Mutating a minibinder against an actinomycete Aha1 homologue domain

The target was the Activator of Hsp90 ATPase homologue 1/2-like C-terminal domain-containing protein from Actinomycetes.

Target sequence: MDTEFDRIEREITIDAPAERVWSLVSEPGWFGNNREITAHRIERDGDMSYVYDPTHGKFAFRTVALDEPHYAAFRWHIDADDPNSSSTLIEFWVTPADSGVVLKVAESGFASLSEPEVNRRARYDDHTEGWTIELELARDHLAEAGARA

Starting binder sequence: SDEEEIEEDVEEAEELLDSFLDFMAQNPGGDPAAAREEAQRYFQRMQQIKERVNEALRRSGSEEAKELRKEFISIDFLFQVQFRRFLRLLRRQ

Here is the predicted structure of the unmutated complex.
Amino acid sequence: MDTEFDRIEREITIDAPAERVWSLVSEPGWFGNNREITAHRIERDGDMSYVYDPTHGKFAFRTVALDEPHYAAFRWHIDADDPNSSSTLIEFWVTPADSGVVLKVAESGFASLSEPEVNRRARYDDHTEGWTIELELARDHLAEAGARA
Amino acid sequence: SDEEEIEEDVEEAEELLDSFLDFMAQNPGGDPAAAREEAQRYFQRMQQIKERVNEALRRSGSEEAKELRKEFISIDFLFQVQFRRFLRLLRRQ
Repeated sequence: MDTEFDRIEREITIDAPAERVWSLVSEPGWFGNNREITAHRIERDGDMSYVYDPTHGKFAFRTVALDEPHYAAFRWHIDADDPNSSSTLIEFWVTPADSGVVLKVAESGFASLSEPEVNRRARYDDHTEGWTIELELARDHLAEAGARA
Repeated sequence: SDEEEIEEDVEEAEELLDSFLDFMAQNPGGDPAAAREEAQRYFQRMQQIKERVNEALRRSGSEEAKELRKEFISIDFLFQVQFRRFLRLLRRQ
């Protein structure tokens, strides 16, 4: 049962060059949005990034990998005030496509989070919906800005 | 004690989450502006509880206080999920 809700994968094609997509997805917590892609205040401490959003609060991410412009990975900690708290792994891939790039996201490790089962399931479901929304926001934002360049 | 204070805050957070779920159930198709304003009051009350929990933990630092805070964080996350869902519902109206 727990392994059924361990991993989310989503992808979207974006009509923009890889370097523009990279400039967005390499920022920890770029996906903490309400209606549109917005800039976030970020406080850094070593490999930790603390991202502040007036509507969604504080988030804590640990940078795992930045392989520009193709791959970025972060751990998303469940307690923004405890950098040793349990975390999922977020991975982004930016790969060429016939008409732009494919942006793929995976988030994994939900079944192993140190929180109640009801929370693990709620987090999985919430992030499943969230990634669909955030990828669409990224596509629209990057395609529009790219058209103006 | 600081731990007793956090226990009370956890109970208050649970009650607030339950109250918000009832509010959501009662408010499909109401005035979106008024509904958003009321939802924001729930959000602010939960943030106030969070501030009290964090302050009590800073004073105590005990393992019991840390465990109680984890319990609060679990409740707060469930609230945040519902709060986001409600805001999305209101935007579709």

All structures here were computed models, and all binding outcomes were predicted from them rather than measured.

The first trial was F77Q+R88E, in the binder's third helix, where F77 lay against target A122 and R123, and R88 paired with target E129 and leaned on I133. The prediction was greatly reduced binding. Q77 hydrogen-bonded to target R123 and the I78 backbone, while E88 hardly reached its neighbors. Putting an acid beside target E129 probably hurt, though the lost ring may have contributed too.

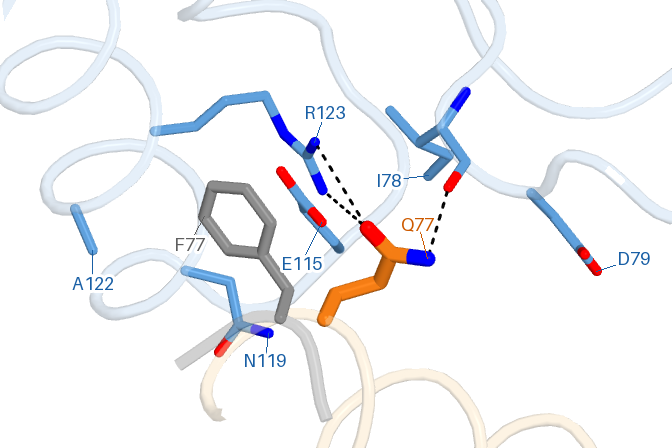
F77Q, with the old side chain gray, the new one orange, and target residues including I78, A122 and R123 blue. These views use one predicted model apiece and draw its polar contacts as dashes; the text goes by what most predictions agree on, which may be fewer bonds.

V81T+R88N changed the same arginine and a valine resting against target D126. In this variant, predicted recognition of the target was poorer. T81 kept the valine's contact, but N88 only grazed target E129, pointing to the missing salt bridge as the likelier cause.

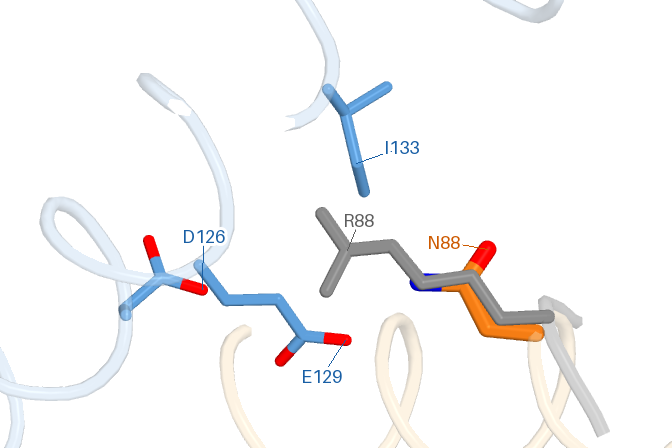
R88N with target D126, E129 and I133.

In R36E+R91N, binder R36 in helix 2 had no steady partner, while R91 in helix 3 hydrogen-bonded to target N34 and sat against the like charge of R35. The pair was expected to improve binding, and became the template. E36 formed a salt bridge with target R35, and N91 hydrogen-bonded to N34 and R35. Binder K50 also picked up target D81, and binder F83 met target T55. Replacing repulsion with attraction around R35 plausibly explained the gain.

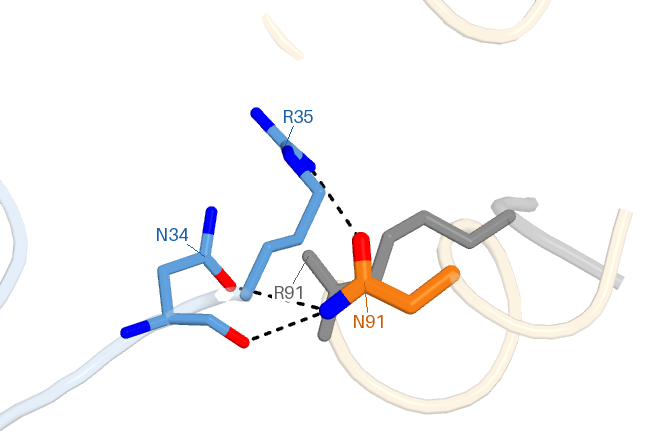
R91N with target N34 and R35.

D18Q+R52Q neutralized residues in helices 1 and 2 that had no lasting contact with the target. The variant was predicted to bind about as well as the template, which stayed unchanged. Neither glutamine found a partner, consistent with positions outside the interface.

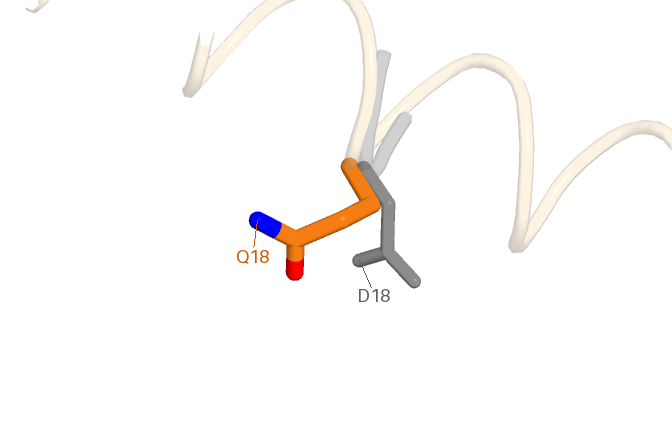
D18Q, with no target residue near enough to be drawn.

K50R+F77N altered the helix 2 lysine paired with target D81 and the ring lying on target A122 and R123. Together they left predicted binding about as it was, and were not kept. R50 bridged both target D79 and D81, while N77 traded the ring's packing for a hydrogen bond to the target I78 backbone. Better charge pairing, including a new bridge from binder R85 to target E129, may have offset the lost packing.

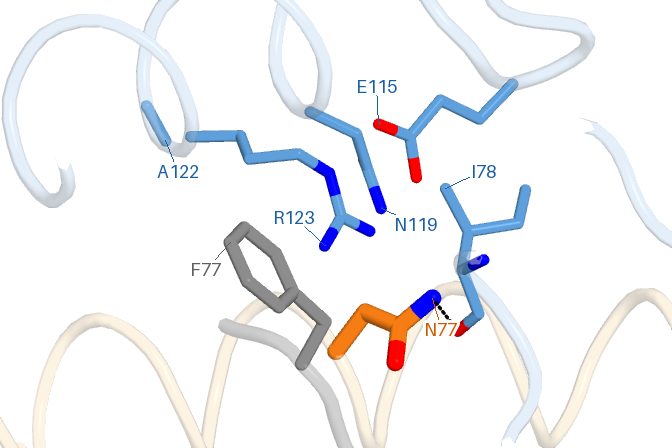
F77N with target I78, A122 and R123.

Next came E36Y+R88F. In the template, E36 paired with target R35, and R88 now bridged target D126 as well as E129. The models predicted much weaker binding. Y36 had no stable contact, F88 retained only target I133, and binder N91 let go of target N34. Aromatic rings apparently could not stand in for the charge pairs.

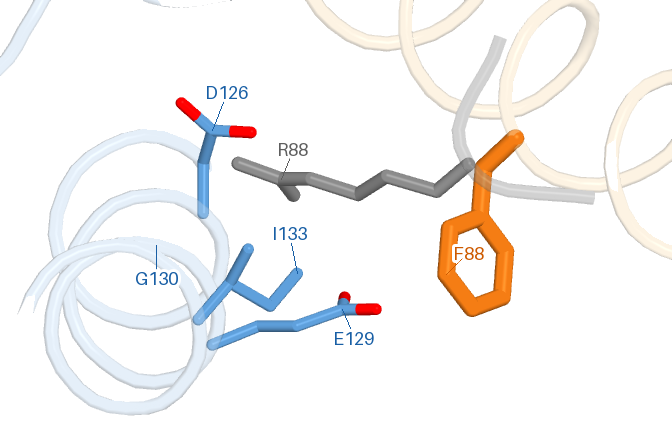
R88F with target D126, E129 and I133.

R88Y+N91H replaced that bridging arginine and the asparagine bonded to target N34 and R35. Modelled recognition was poorer than with the template. Y88 touched target I133 without engaging the acids, and H91 held R35 but not N34. The salt bridges from binder E36 and K50 also disappeared, suggesting a wider loosening of the polar contacts.

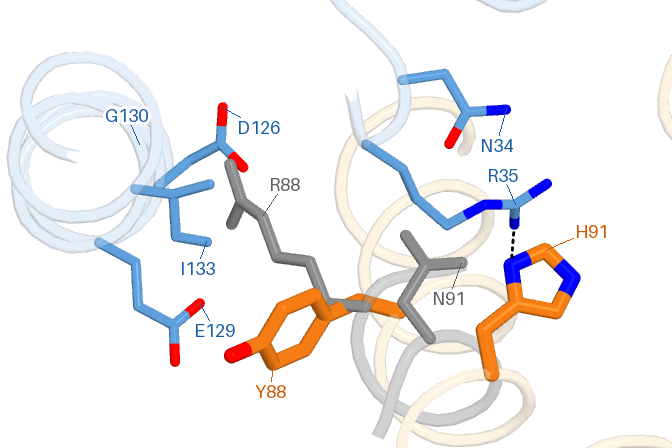
R88Y+N91H with target N34, R35, D126, E129 and I133.

S74L+L78I+L87V ran along helix 3. S74 touched target P116 and made a backbone hydrogen bond with N119, L78 rested on N119, and L87 only brushed target N34, T55 and H56. The combination was expected to weaken binding. L74 preserved the serine's contacts, but binder I78 and V87 scarcely met the target. Beta-branched side chains suit helices less well than leucine and may also have fitted this surface less closely.

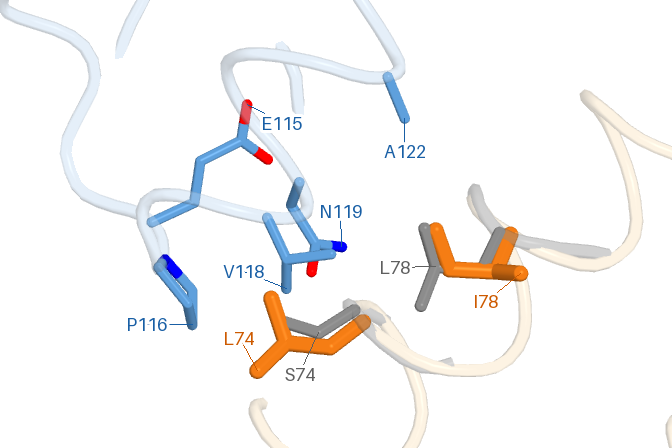
S74L+L78I with target P116, N119 and A122.

E36K+R84K reversed the charge facing target R35 and shortened a helix 3 arginine that lay against target H56 and paired with D126. This variant was predicted to bind less avidly than the template. K84 kept both interactions, whereas K36 had no steady partner and binder R88 lost its bridge to target D126. The charge reversal seemed the more probable cause, though it was not tested alone.

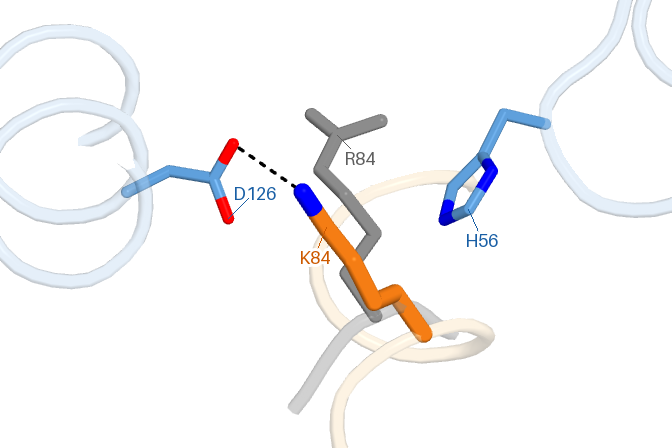
R84K with target H56 and D126.

E36D+F77Y shortened the acid paired with target R35 and added a hydroxyl to the ring on target A122 and R123. These mutations weakened computed binding. D36 no longer held R35, presumably for lack of reach. Y77 stayed on target R123 and hydrogen-bonded to D126 but left A122, so either mutation could have been costly.

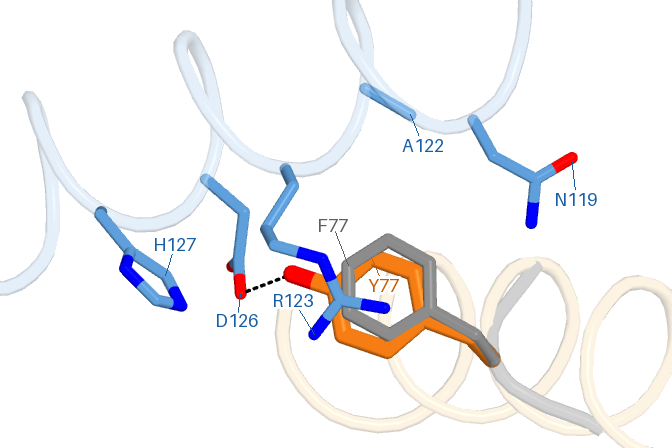
F77Y with target A122, R123 and D126.

G30S+K50R+S74D involved a loop glycine with no steady target contact, the lysine paired with target D81, and the serine beside target P116 and N119. The prediction was enhanced binding, and this became the template. R50 again bridged target D79 and D81, while S30 stayed unengaged. D74 kept the serine's contacts despite the nearby like charge of target E115. Binder E36 also gained a hydrogen bond to target N34, and binder F43 reached target G57. The arginine's broader pairing was an appealing explanation, but no variant isolated it.

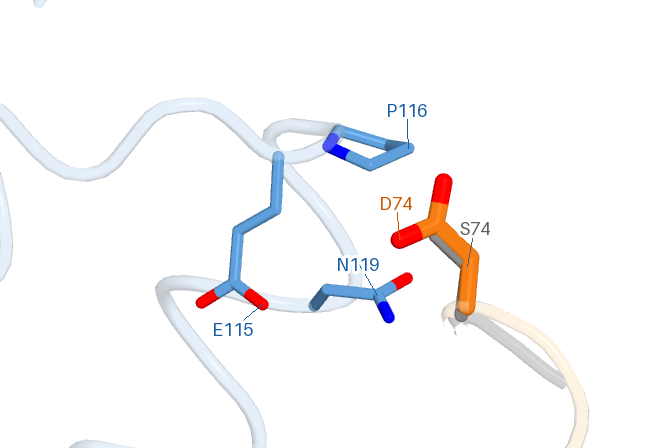
S74D with target E115, P116 and N119.

R69S+L78H+R88Y changed three helix 3 residues: R69 bridged target D79 and D81, L78 touched target N119, and R88 bridged target D126 and E129. Predicted recognition was far poorer. The models did not settle on a reliable placement of the binder, so no new contacts could be read. Removing arginines from both acidic patches at once may have left too little to orient it.

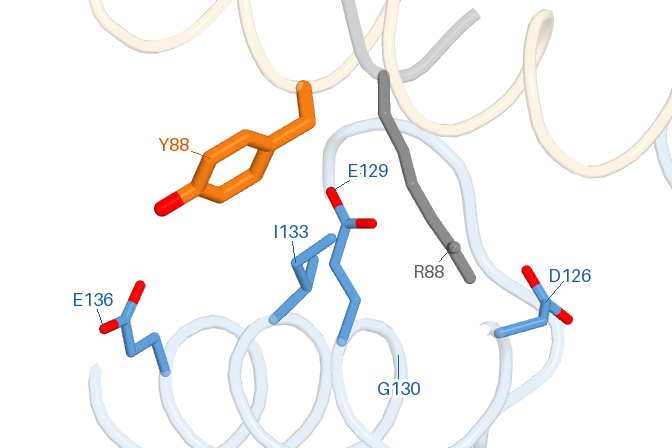
R88Y with target D126, E129 and I133.

In R50K+I73V+F77M, R50 had paired with target D79 and D81, I73 in helix 3 had rested on D79, and F77 had covered target A122 and R123. The set was expected to weaken binding. V73 kept its contact, but K50 held only D81 and M77 merely skimmed the surface. Losing the ring's packing while also narrowing the charge pairing probably accounted for the decline.

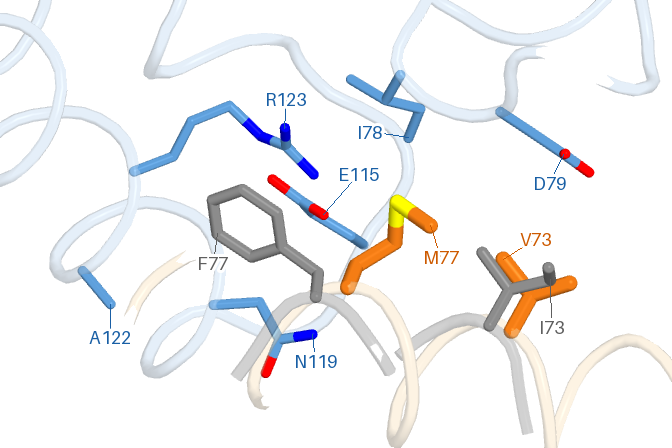
F77M+I73V with target D79, A122 and R123.

R50M+I73V+F77I revisited those residues, which faced target D79, D81, A122 and R123. The variant was predicted to bind less avidly than the template. V73 again stayed on D79, while M50 and I77 made only glancing contact. Hydrophobicity alone did not appear to reproduce the ring's fit, and position 50 offered no charge to compensate.

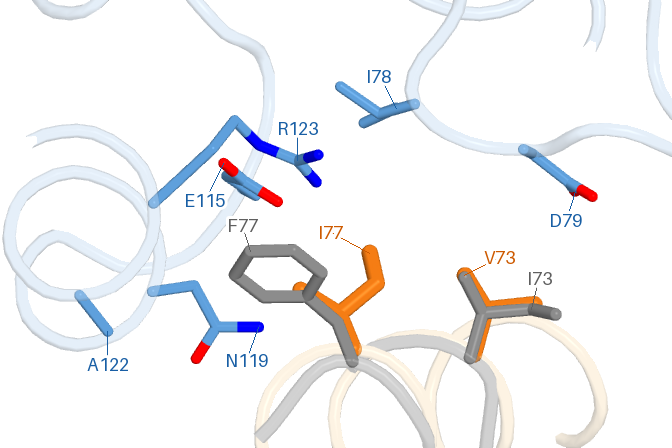
F77I+I73V with target D79, A122 and R123.

R50L+L78M replaced the arginine bridging target D79 and D81 and the leucine on target N119. The pair left predicted binding essentially unchanged, and the template stood. L50 hardly touched D81, but M78 lay against both target N119 and A122, and binder F77 gained contact with N119. Either this extra packing made up for the lost salt bridges, or R50 mattered less than its contacts suggested.

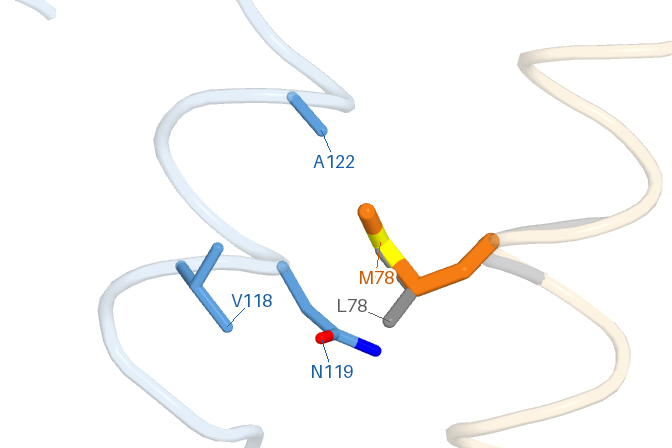
L78M with target V118, N119 and A122.

The best design came from the eleventh trial and carried G30S+R36E+K50R+S74D+R91N. It had a confidently modelled interface and was predicted to bind far better than the starting binder.

Final binder sequence: SDEEEIEEDVEEAEELLDSFLDFMAQNPGSDPAAAEEEAQRYFQRMQQIRERVNEALRRSGSEEAKELRKEFIDIDFLFQVQFRRFLRLLNRQ

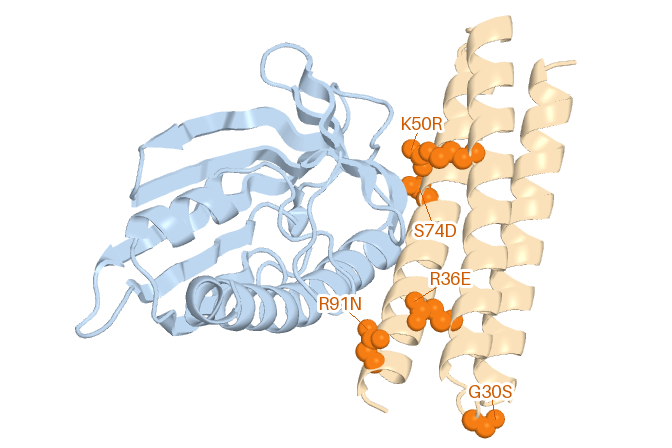
The final complex, with the target pale blue, the binder pale orange, and side chains that differ from the start as orange spheres.

Overall, the predictions favored a binder that laid helix 3 across the target, supported by helix 2, and matched its charges patch by patch. Binder R84, R88 and R92 served the acidic patch at target D126 and E129. Every variant lacking R88 fared worse, although each carried other mutations. Binder R69 and R50 served target D79 and D81, with leucine tolerated at 50 alongside L78M. Around target N34 and R35 the preference reversed, toward a full-length glutamate at binder position 36 and a neutral hydrogen-bonding asparagine at 91.

Between these patches, the models favored close packing from binder I73, F77 and V81, with leucine or methionine at 78. Phenylalanine was the safest choice at 77, where a replacement broke even only as asparagine accompanied by K50R. The predictions argued against stripping arginines from the acidic patches without compensation, placing positive charge near target R35, shortening the acid that reached it, and introducing beta-branched residues at binder positions 77 and 78.